# Nanobody design against a Chloroflexota CCA-adding enzyme C-terminal domain-containing protein

The target was a CCA-adding enzyme C-terminal domain-containing protein from Chloroflexota, possibly a single domain of it.

Target sequence: MKRLNPPAKLTRVVKDTARLKLHLPLLNNPSLKPSEIYYFLQEYAPLAIKANIIAEDEPMIRQHLELFFSKLRYVKPCLNGEELQRLGIPAGTKLGEILEILHKARLDGEVTTKDDEEKLAQRLKP

Starting nanobody: EVQLVESGGGVVQPGGSLRLSCAASGSSSNFGSSAWYRQAPGKQRELVALITRAGVALSADSVKGRFTISRVNAKDTVYLQMNSLRPEDTALYYCYMVPVTEDDSIEYWGQGTLVTVSS

Predicted structure:
Amino acid sequence: MKRLNPPAKLTRVVKDTARLKLHLPLLNNPSLKPSEIYYFLQEYAPLAIKANIIAEDEPMIRQHLELFFSKLRYVKPCLNGEELQRLGIPAGTKLGEILEILHKARLDGEVTTKDDEEKLAQRLKP
Amino acid sequence: EVQLVESGGGVVQPGGSLRLSCAASGSSSNFGSSAWYRQAPGKQRELVALITRAGVALSADSVKGRFTISRVNAKDTVYLQMNSLRPEDTALYYCYMVPVTEDDSIEYWGQGTLVTVSS
């Protein structure tokens, strides 16, 4: 009996589904910030996350998975690298660090408008 | 290939502390997510703590507030600081890593380091 080799993308989803299942107890924590949920879950394929939502009985874990799947994975800073450079931030590692800070701030609700992001970026300028 | 070597296990009294280390060796040791698991006699292996590629550390409820995972990228080393140890923490502790590669199917496990908490 021969087995078919699944496509690499499908293999990734199956493995991510199993790996995430083993790690779900980490989401049973009411003190997690949206950014922590984001950085934990963004390492897994979206279909693997969906599969675990369907299977999960623990309400807090399901709530965190659903928050990421329906909302957090779509959250991006309003400012991009080009706009940060026009604000005087040089390309390279510093620009990347500022983008990450803006992203975390937006995920966590600390900034909600483009103007808020610009003010934060100005405070982080070298 | 990457080989994971755990160290720092031993025998300690209740309330004591231990620090576990996991060093990755090999020419391609570039870490993504890393974790510590443990397996007590007669029990299934369970996740203790995980640190993401972005540096976010998470701990299981059973060890929250007592155990802290951390890592030092320059040393290719992951640590587990274990405080306020209890007899139920007695287990073989395994290091786990997923390397940063385009092939996310690869995962590495260490041989384990024994922690015994007894009076």

All structures and binding outcomes described here were computed, and none was measured.

## Tyr96Arg + Ser105Phe

These two CDR3 substitutions lowered predicted affinity, leaving the starting nanobody as the current lead. Tyr96 had only grazed target Arg19 and His23, and Arg96 put a second positive charge beside Arg19, a likely source of repulsion. Ser105 had made a backbone hydrogen bond to target Arg19, whereas Phe105 made one to Lys15 and rested on Thr11. Binder Leu50 and Thr52 also lost some packing.

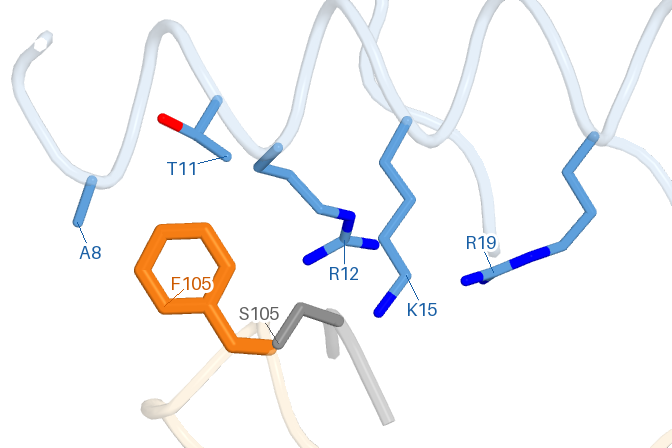
Ser105Phe near target Thr11, Lys15 and Arg19, with the old side chain gray, the new one orange and target residues blue. Dashes in these pictures mark polar contacts in a single prediction; some don't hold up in repeat predictions, and the text doesn't count them.

## Ser33Glu + Val56Ser + Leu58Lys

Computed binding fell sharply, and the variant was dropped. In CDR1, Ser33 had hydrogen-bonded to target Glu43. In CDR2, Val56 had lain against target Glu36 and Tyr39, and Leu58 against target Leu26 and Phe40. The variant could not be placed reliably, but facing Glu43 with another acid and making two hydrophobic contact residues polar were both plausible costs.

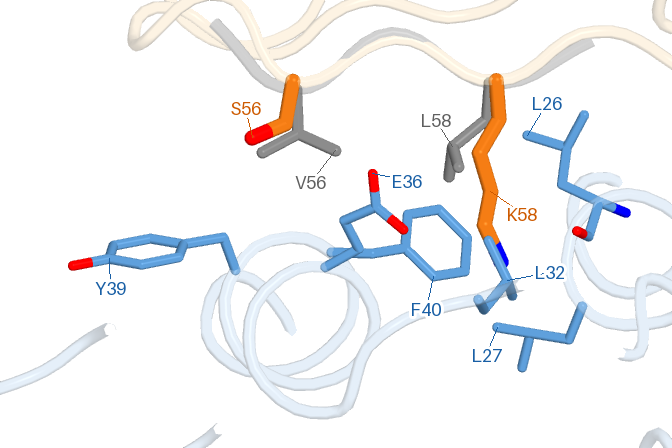
Leu58Lys and Val56Ser, overlaid on the earlier pose, near target Leu26, Glu36, Tyr39 and Phe40.

## Ala54Glu + Leu58Phe

This CDR2 pair gave a large predicted gain and became the current lead. Glu54 kept alanine's contact with target Tyr39 and added a hydrogen bond to Gln42, although it came near the like-charged target Glu100. Phe58 covered target Leu26 and Phe40, as leucine had, and also reached Leu32.

Fuller coverage of this hydrophobic patch, the new hydrogen bond, or both probably outweighed the contacts given up: binder Thr52 with target Phe40, binder Arg53 with target Glu43, and binder Lys64 with target Asn29.

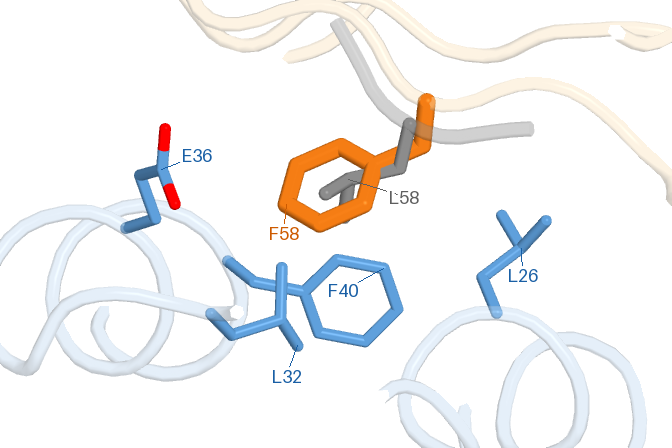
Leu58Phe among target Leu26, Leu32, Glu36 and Phe40.

## Leu50Lys + Thr52Arg

The variant was far inferior to the current lead by the score. Within CDR2, Leu50 had sat against target His23 and Phe40, and Thr52 against target Tyr39. No dependable binding geometry emerged afterwards. Long, charged side chains may have been hard to fit against these rings without a penalty for shedding water.

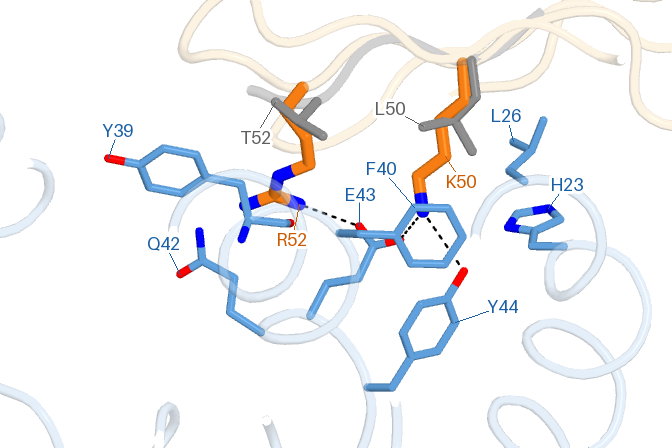
Leu50Lys and Thr52Arg near target His23, Tyr39, Phe40 and Glu43.

## Gly32Leu + Ser33Arg + Glu107Gln

A large predicted loss ruled this combination out. Binder Gly32 had skimmed target Glu43, which binder Ser33 held through backbone and side-chain hydrogen bonds. In CDR3, Glu107 had lain along target Arg19 and formed a salt bridge with it. The new arrangement was uncertain, but neutral glutamine could not keep that bridge, and the bulkier CDR1 residues may have disturbed the bonds to Glu43.

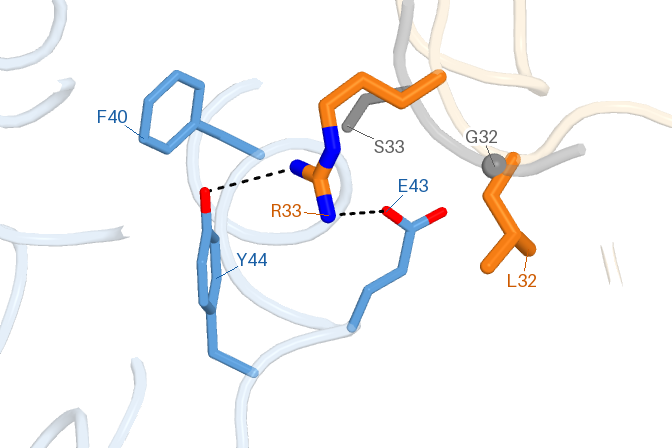
Ser33Arg and Gly32Leu beside target Phe40, Glu43 and Tyr44.

## Thr52Trp + Phe58Leu + Glu107Leu

This variant greatly underperformed the current lead in silico. It put a large ring where Thr52 had met target Tyr39, removed the ring that had reached target Leu32, and took away the acid paired with target Arg19. Any of these could have hurt, and the modelled complex was too uncertain to show which.

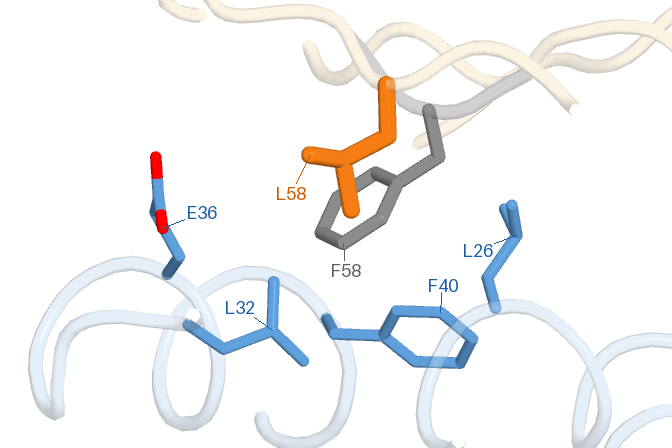
Phe58Leu with target Leu26, Leu32, Glu36 and Phe40.

## Val56Phe + Ser59His

Predicted affinity was lower with these CDR2 substitutions, and neither was kept. Phe56 retained valine's contacts with target Glu36 and Tyr39 and added target Lys104, while His59, like serine, only brushed target Leu26. However, binder Thr52 left target Tyr39, and binder Glu54 lost its bond to target Gln42 and approached the like-charged Glu43. The extra bulk may have displaced its neighbours.

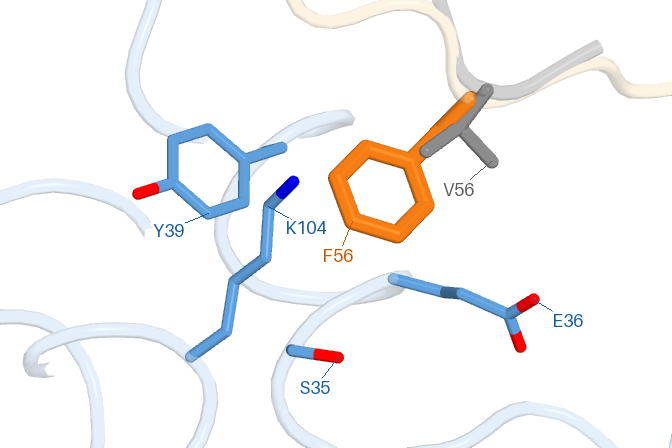
Val56Phe near target Glu36, Tyr39 and Lys104.

## Phe58Tyr + Tyr96Gly + Glu107Val

Computed binding went down steeply, so the current lead stood. Tyr58 brought a hydroxyl to a ring that had rested on nonpolar target Leu26, Leu32 and Phe40. The CDR3 substitutions removed both a light contact and a salt bridge with target Arg19. These were only candidate causes, since the variant's position on the target was unresolved.

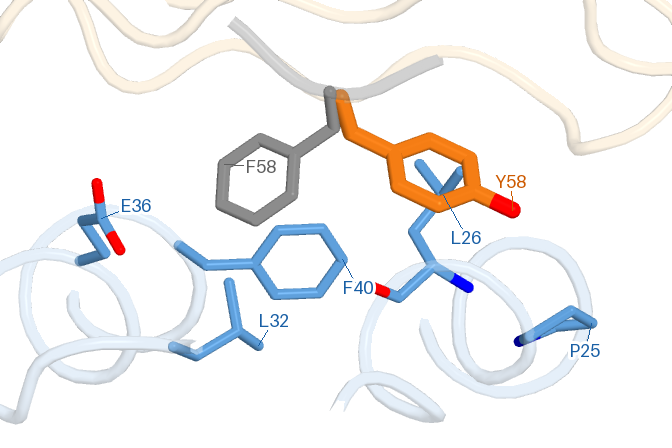
Phe58Tyr, overlaid on the earlier pose, near target Leu26, Leu32 and Phe40.

## Phe31Ile + Phe58Leu + Val98Ala

The result was a large predicted loss, and nothing was carried forward. Position 31 in CDR1 made no lasting target contact with either residue, and position 98 in CDR3 stayed at the fringe of target Arg19. Leu58 held target Leu26 and Phe40 but fell short of Leu32, consistent with a need for the larger ring. Binder Ser33 also lost its backbone bond to target Glu43, binder Thr52 left target Tyr39, and binder Glu54 drew near the negative charge of Glu43.

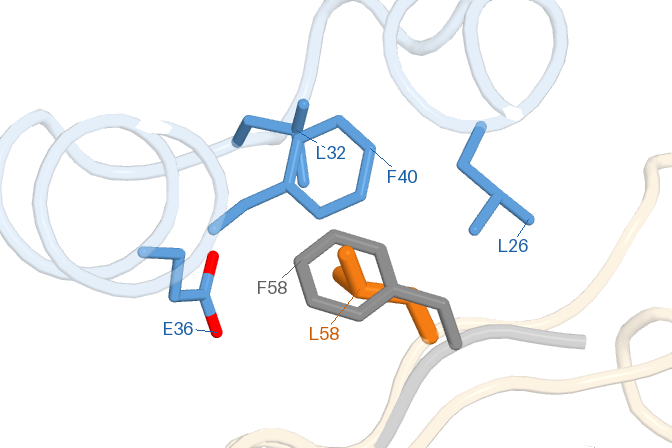
Phe58Leu beside target Leu26, Leu32 and Phe40.

## Ser33Leu + Glu107Asp

Predicted affinity was much lower than the current lead's. Leu33 leaned on target Glu43 and Tyr44 but made neither of serine's hydrogen bonds to Glu43. The shorter Asp107 kept the salt bridge to target Arg19 without glutamate's packing. Binder Arg53 regained a backbone bond to target Glu43, while binder Thr52 came off target Tyr39. The result suggested that the hydroxyl at 33, the reach at 107, or both mattered.

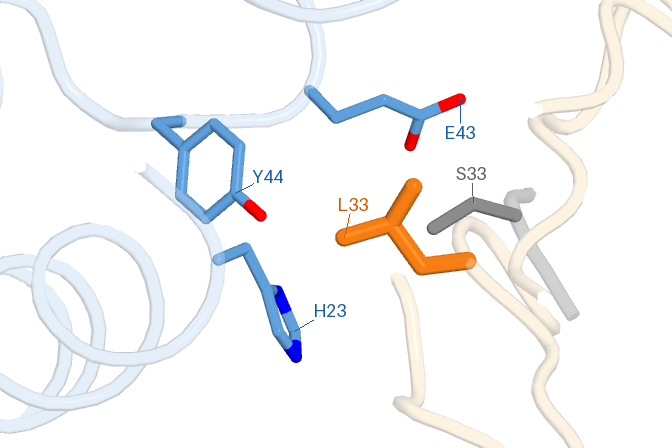
Ser33Leu near target His23, Glu43 and Tyr44.

## Gly32Pro + Val56Asp

This pair was far inferior by the score and was discarded. Its contacts could not be established. Asp56 would have placed a carboxylate where valine had touched target Glu36 and Tyr39, inviting repulsion from Glu36. Proline at binder position 32 might also have constrained the CDR1 backbone next to target Glu43.

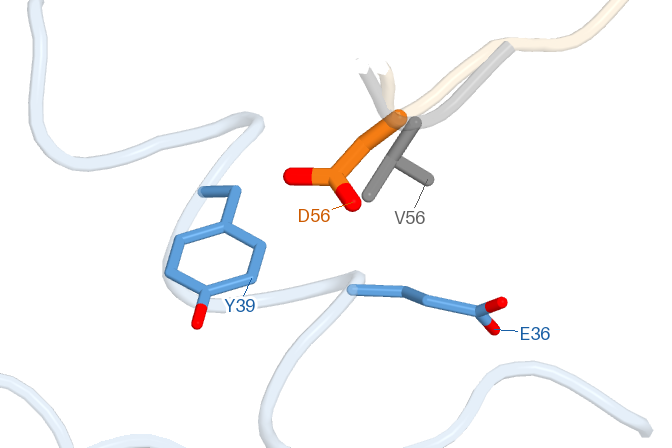
Val56Asp, overlaid on the earlier pose, beside target Glu36 and Tyr39.

## Glu54Gly + Val56Thr + Phe58Leu

Computed binding dropped far below that of the current lead. Each CDR2 position gave something up: Gly54 lost target Tyr39 and Gln42, Thr56 kept target Glu36 but lost Tyr39, and Leu58 again missed target Leu32. A restored backbone bond from binder Arg53 to target Glu43 apparently did not make up for the thinner packing.

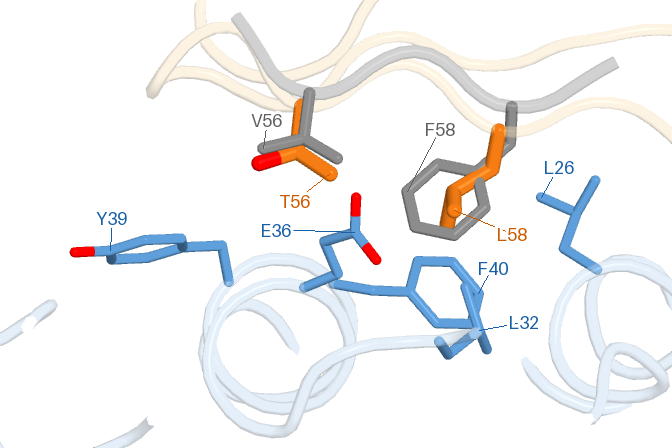
Phe58Leu and Val56Thr near target Leu26, Leu32, Glu36, Tyr39 and Phe40.

## Ser59Val + Ser105Trp

Predicted affinity was essentially unchanged, and the current lead was retained. Val59 remained as peripheral to target Leu26 as serine had been. Trp105 still lay against target Lys15 but lacked serine's backbone hydrogen bond to it. Position 105 thus seemed to have room for a large side chain, with no evident benefit from size alone.

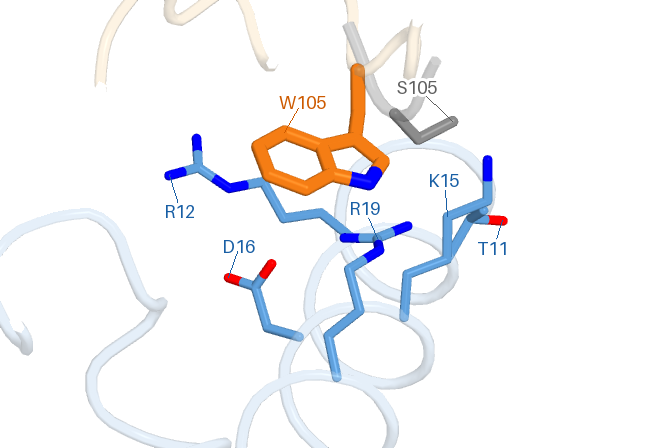
Ser105Trp near target Arg12, Lys15, Asp16 and Arg19.

## Leu50Arg + Ile106Leu

The variant underperformed heavily in silico and was set aside. Where Leu50 had simply rested on target His23 and Phe40, Arg50 hydrogen-bonded to target His23 and the Phe40 backbone, formed a salt bridge with Glu43, and touched His23, Leu26 and Tyr44. In CDR3, Leu106 gained a backbone bond to target Arg19 from a previously unengaged position.

These added contacts did not explain the loss. Possible costs were burial of arginine's charge and the disappearance of the backbone bond from binder Ser33 to target Glu43.

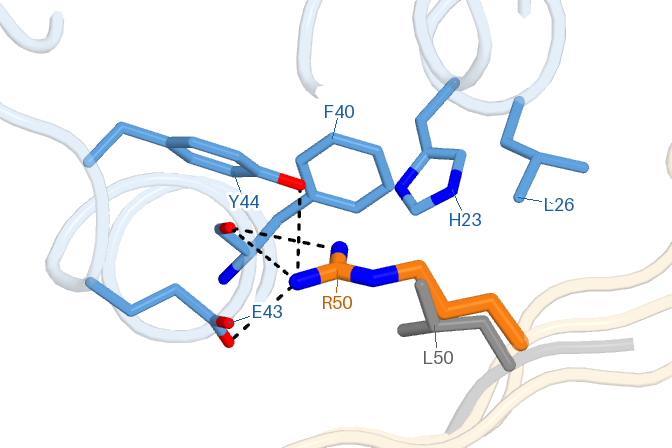
Leu50Arg among target His23, Leu26, Phe40, Glu43 and Tyr44.

## Arg53His + Val56Gly + Ser105Pro

Computed binding went down, leaving the current lead in place. Position 53 in CDR2 stayed marginal to target Glu43, while Gly56 lost valine's packing on target Glu36 and Tyr39. Pro105 exchanged serine's contacts with target Lys15 for packing on Arg12. Binder Thr101 and Glu102 gained backbone bonds to target Arg12, and binder Asp104 settled against target Lys15, but these seemingly did not offset the losses.

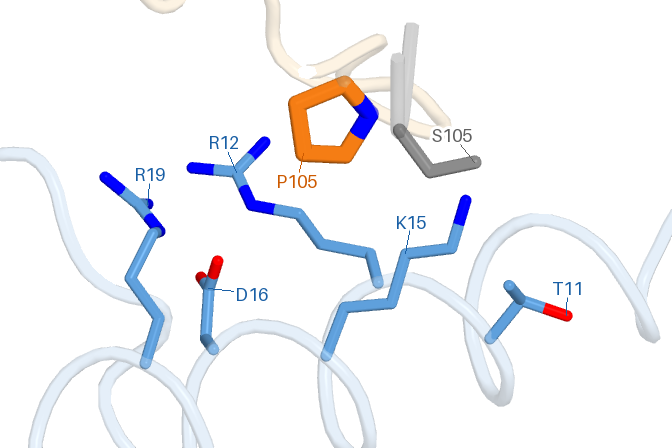
Ser105Pro beside target Arg12, Lys15, Asp16 and Arg19.

## Ser28Ile + Val100Ile + Ser105Arg

This variant was superior by the score and became the current lead. Binder positions 28 in CDR1 and 100 in CDR3 had no persistent target contact before or after. Arg105 kept the backbone bond to target Lys15, formed salt bridges with Asp16 and Glu43, bonded to the Glu43 backbone, and lay against Asp16 and the like-charged Arg12. Binder Tyr37 and Tyr96 also gained hydrogen bonds to target Arg19. Arginine's reach to both acids was the likeliest explanation, although it was not tested alone.

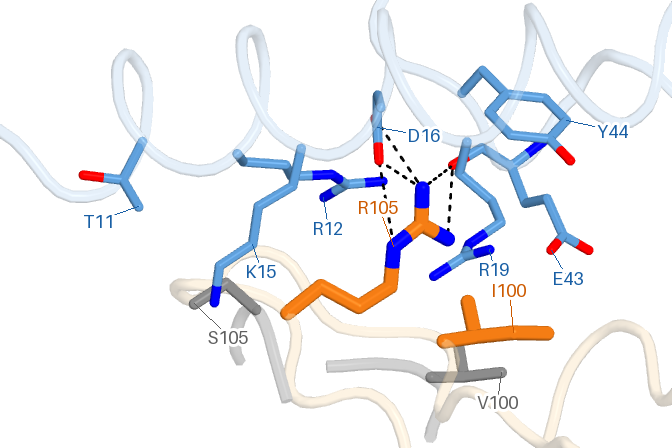
Ser105Arg and Val100Ile with target Arg12, Lys15, Asp16, Arg19 and Glu43.

## Ser29Gly + Pro99Thr + Asp104Glu

Predicted affinity was higher, and all three substitutions joined the current lead. Neither position 29 in CDR1 nor 99 in CDR3 engaged the target steadily. Glu104 gave up aspartate's salt bridge to target Lys15 and only grazed Arg12, so the substituted residues' own contacts did not account for the gain.

CDR3 may instead have settled differently. Binder Arg105 now lay along target Lys15 and Arg19, clear of the charge of Arg12, though its bond to the Glu43 backbone was lost, as was the bond from binder Tyr96 to target Arg19.

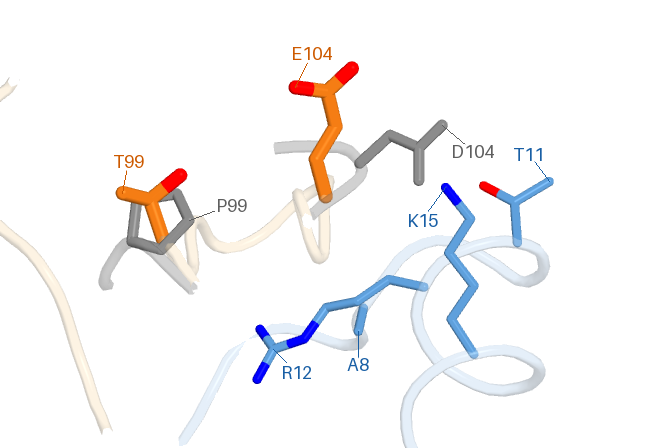
Asp104Glu and Pro99Thr with target Thr11, Arg12 and Lys15.

## Arg53Ser + Glu102Arg + Arg105Leu

This combination brought a predicted loss and was not adopted. Position 53 still had no stable target contact, and Arg102 in CDR3 preserved the backbone bond to target Arg12. Leu105 contacted target Arg12, Lys15 and Arg19 but could not form arginine's salt bridges to Asp16 and Glu43. Binder Ile100 gained contact with target Glu43, while binder Tyr37, Tyr96 and Glu107 lost interactions with target Arg19. This supported a role for the charge at 105 without isolating it.

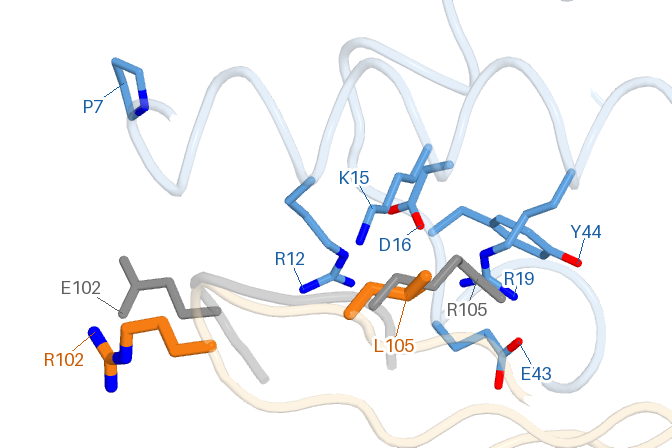
Arg105Leu and Glu102Arg near target Arg12, Lys15, Asp16, Arg19 and Glu43.

## The best design and what the predictions favor

The best design carried Ser28Ile + Ser29Gly + Ala54Glu + Leu58Phe + Pro99Thr + Val100Ile + Asp104Glu + Ser105Arg. Its predicted affinity was far higher than the starting nanobody's, and its interface was modelled with confidence.

Final sequence: EVQLVESGGGVVQPGGSLRLSCAASGSIGNFGSSAWYRQAPGKQRELVALITREGVAFSADSVKGRFTISRVNAKDTVYLQMNSLRPEDTALYYCYMVTITEDERIEYWGQGTLVTVSS

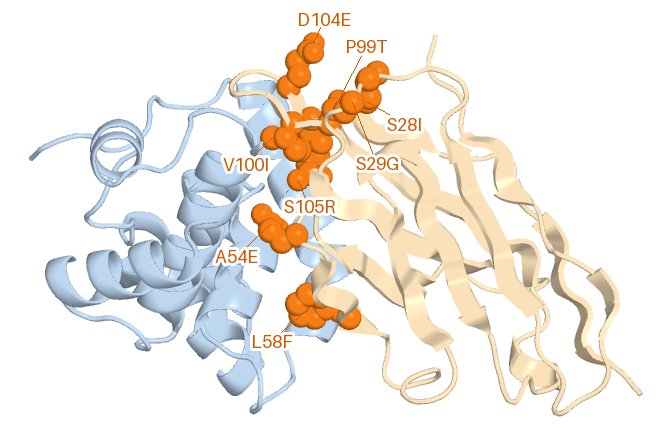
The whole final complex, with the target pale blue, the binder pale orange and side chains that differ from the start as orange spheres.

Because substitutions always came in groups, preferences at single positions remained inferences. The predictions favored hydrophobic cover for target His23, Leu26, Leu32 and Phe40, supplied by the binder's framework Leu47 and CDR2 Leu50 and Phe58. Around target Tyr39, they favored compact side chains at binder Thr52 and Val56, with Glu54 reaching target Gln42.

The polar surface called for specific partners: a small hydrogen-bond donor at binder position 33 for target Glu43, a long cation at 105 for target Asp16 and Glu43, and glutamate at 107 for target Arg19. Binder Tyr37 and Tyr96 also engaged Arg19, while the backbone of binder Thr101 and Glu102 held target Arg12.

The predictions disfavored variants with a positive charge at binder position 50 or 96, a bulky residue at 52, or any tested replacement of Ser33, Val56, Phe58 or Glu107. Added contacts alone were a poor guide, particularly when they brought a charge into the hydrophobic patch or came at the expense of existing hydrogen bonds.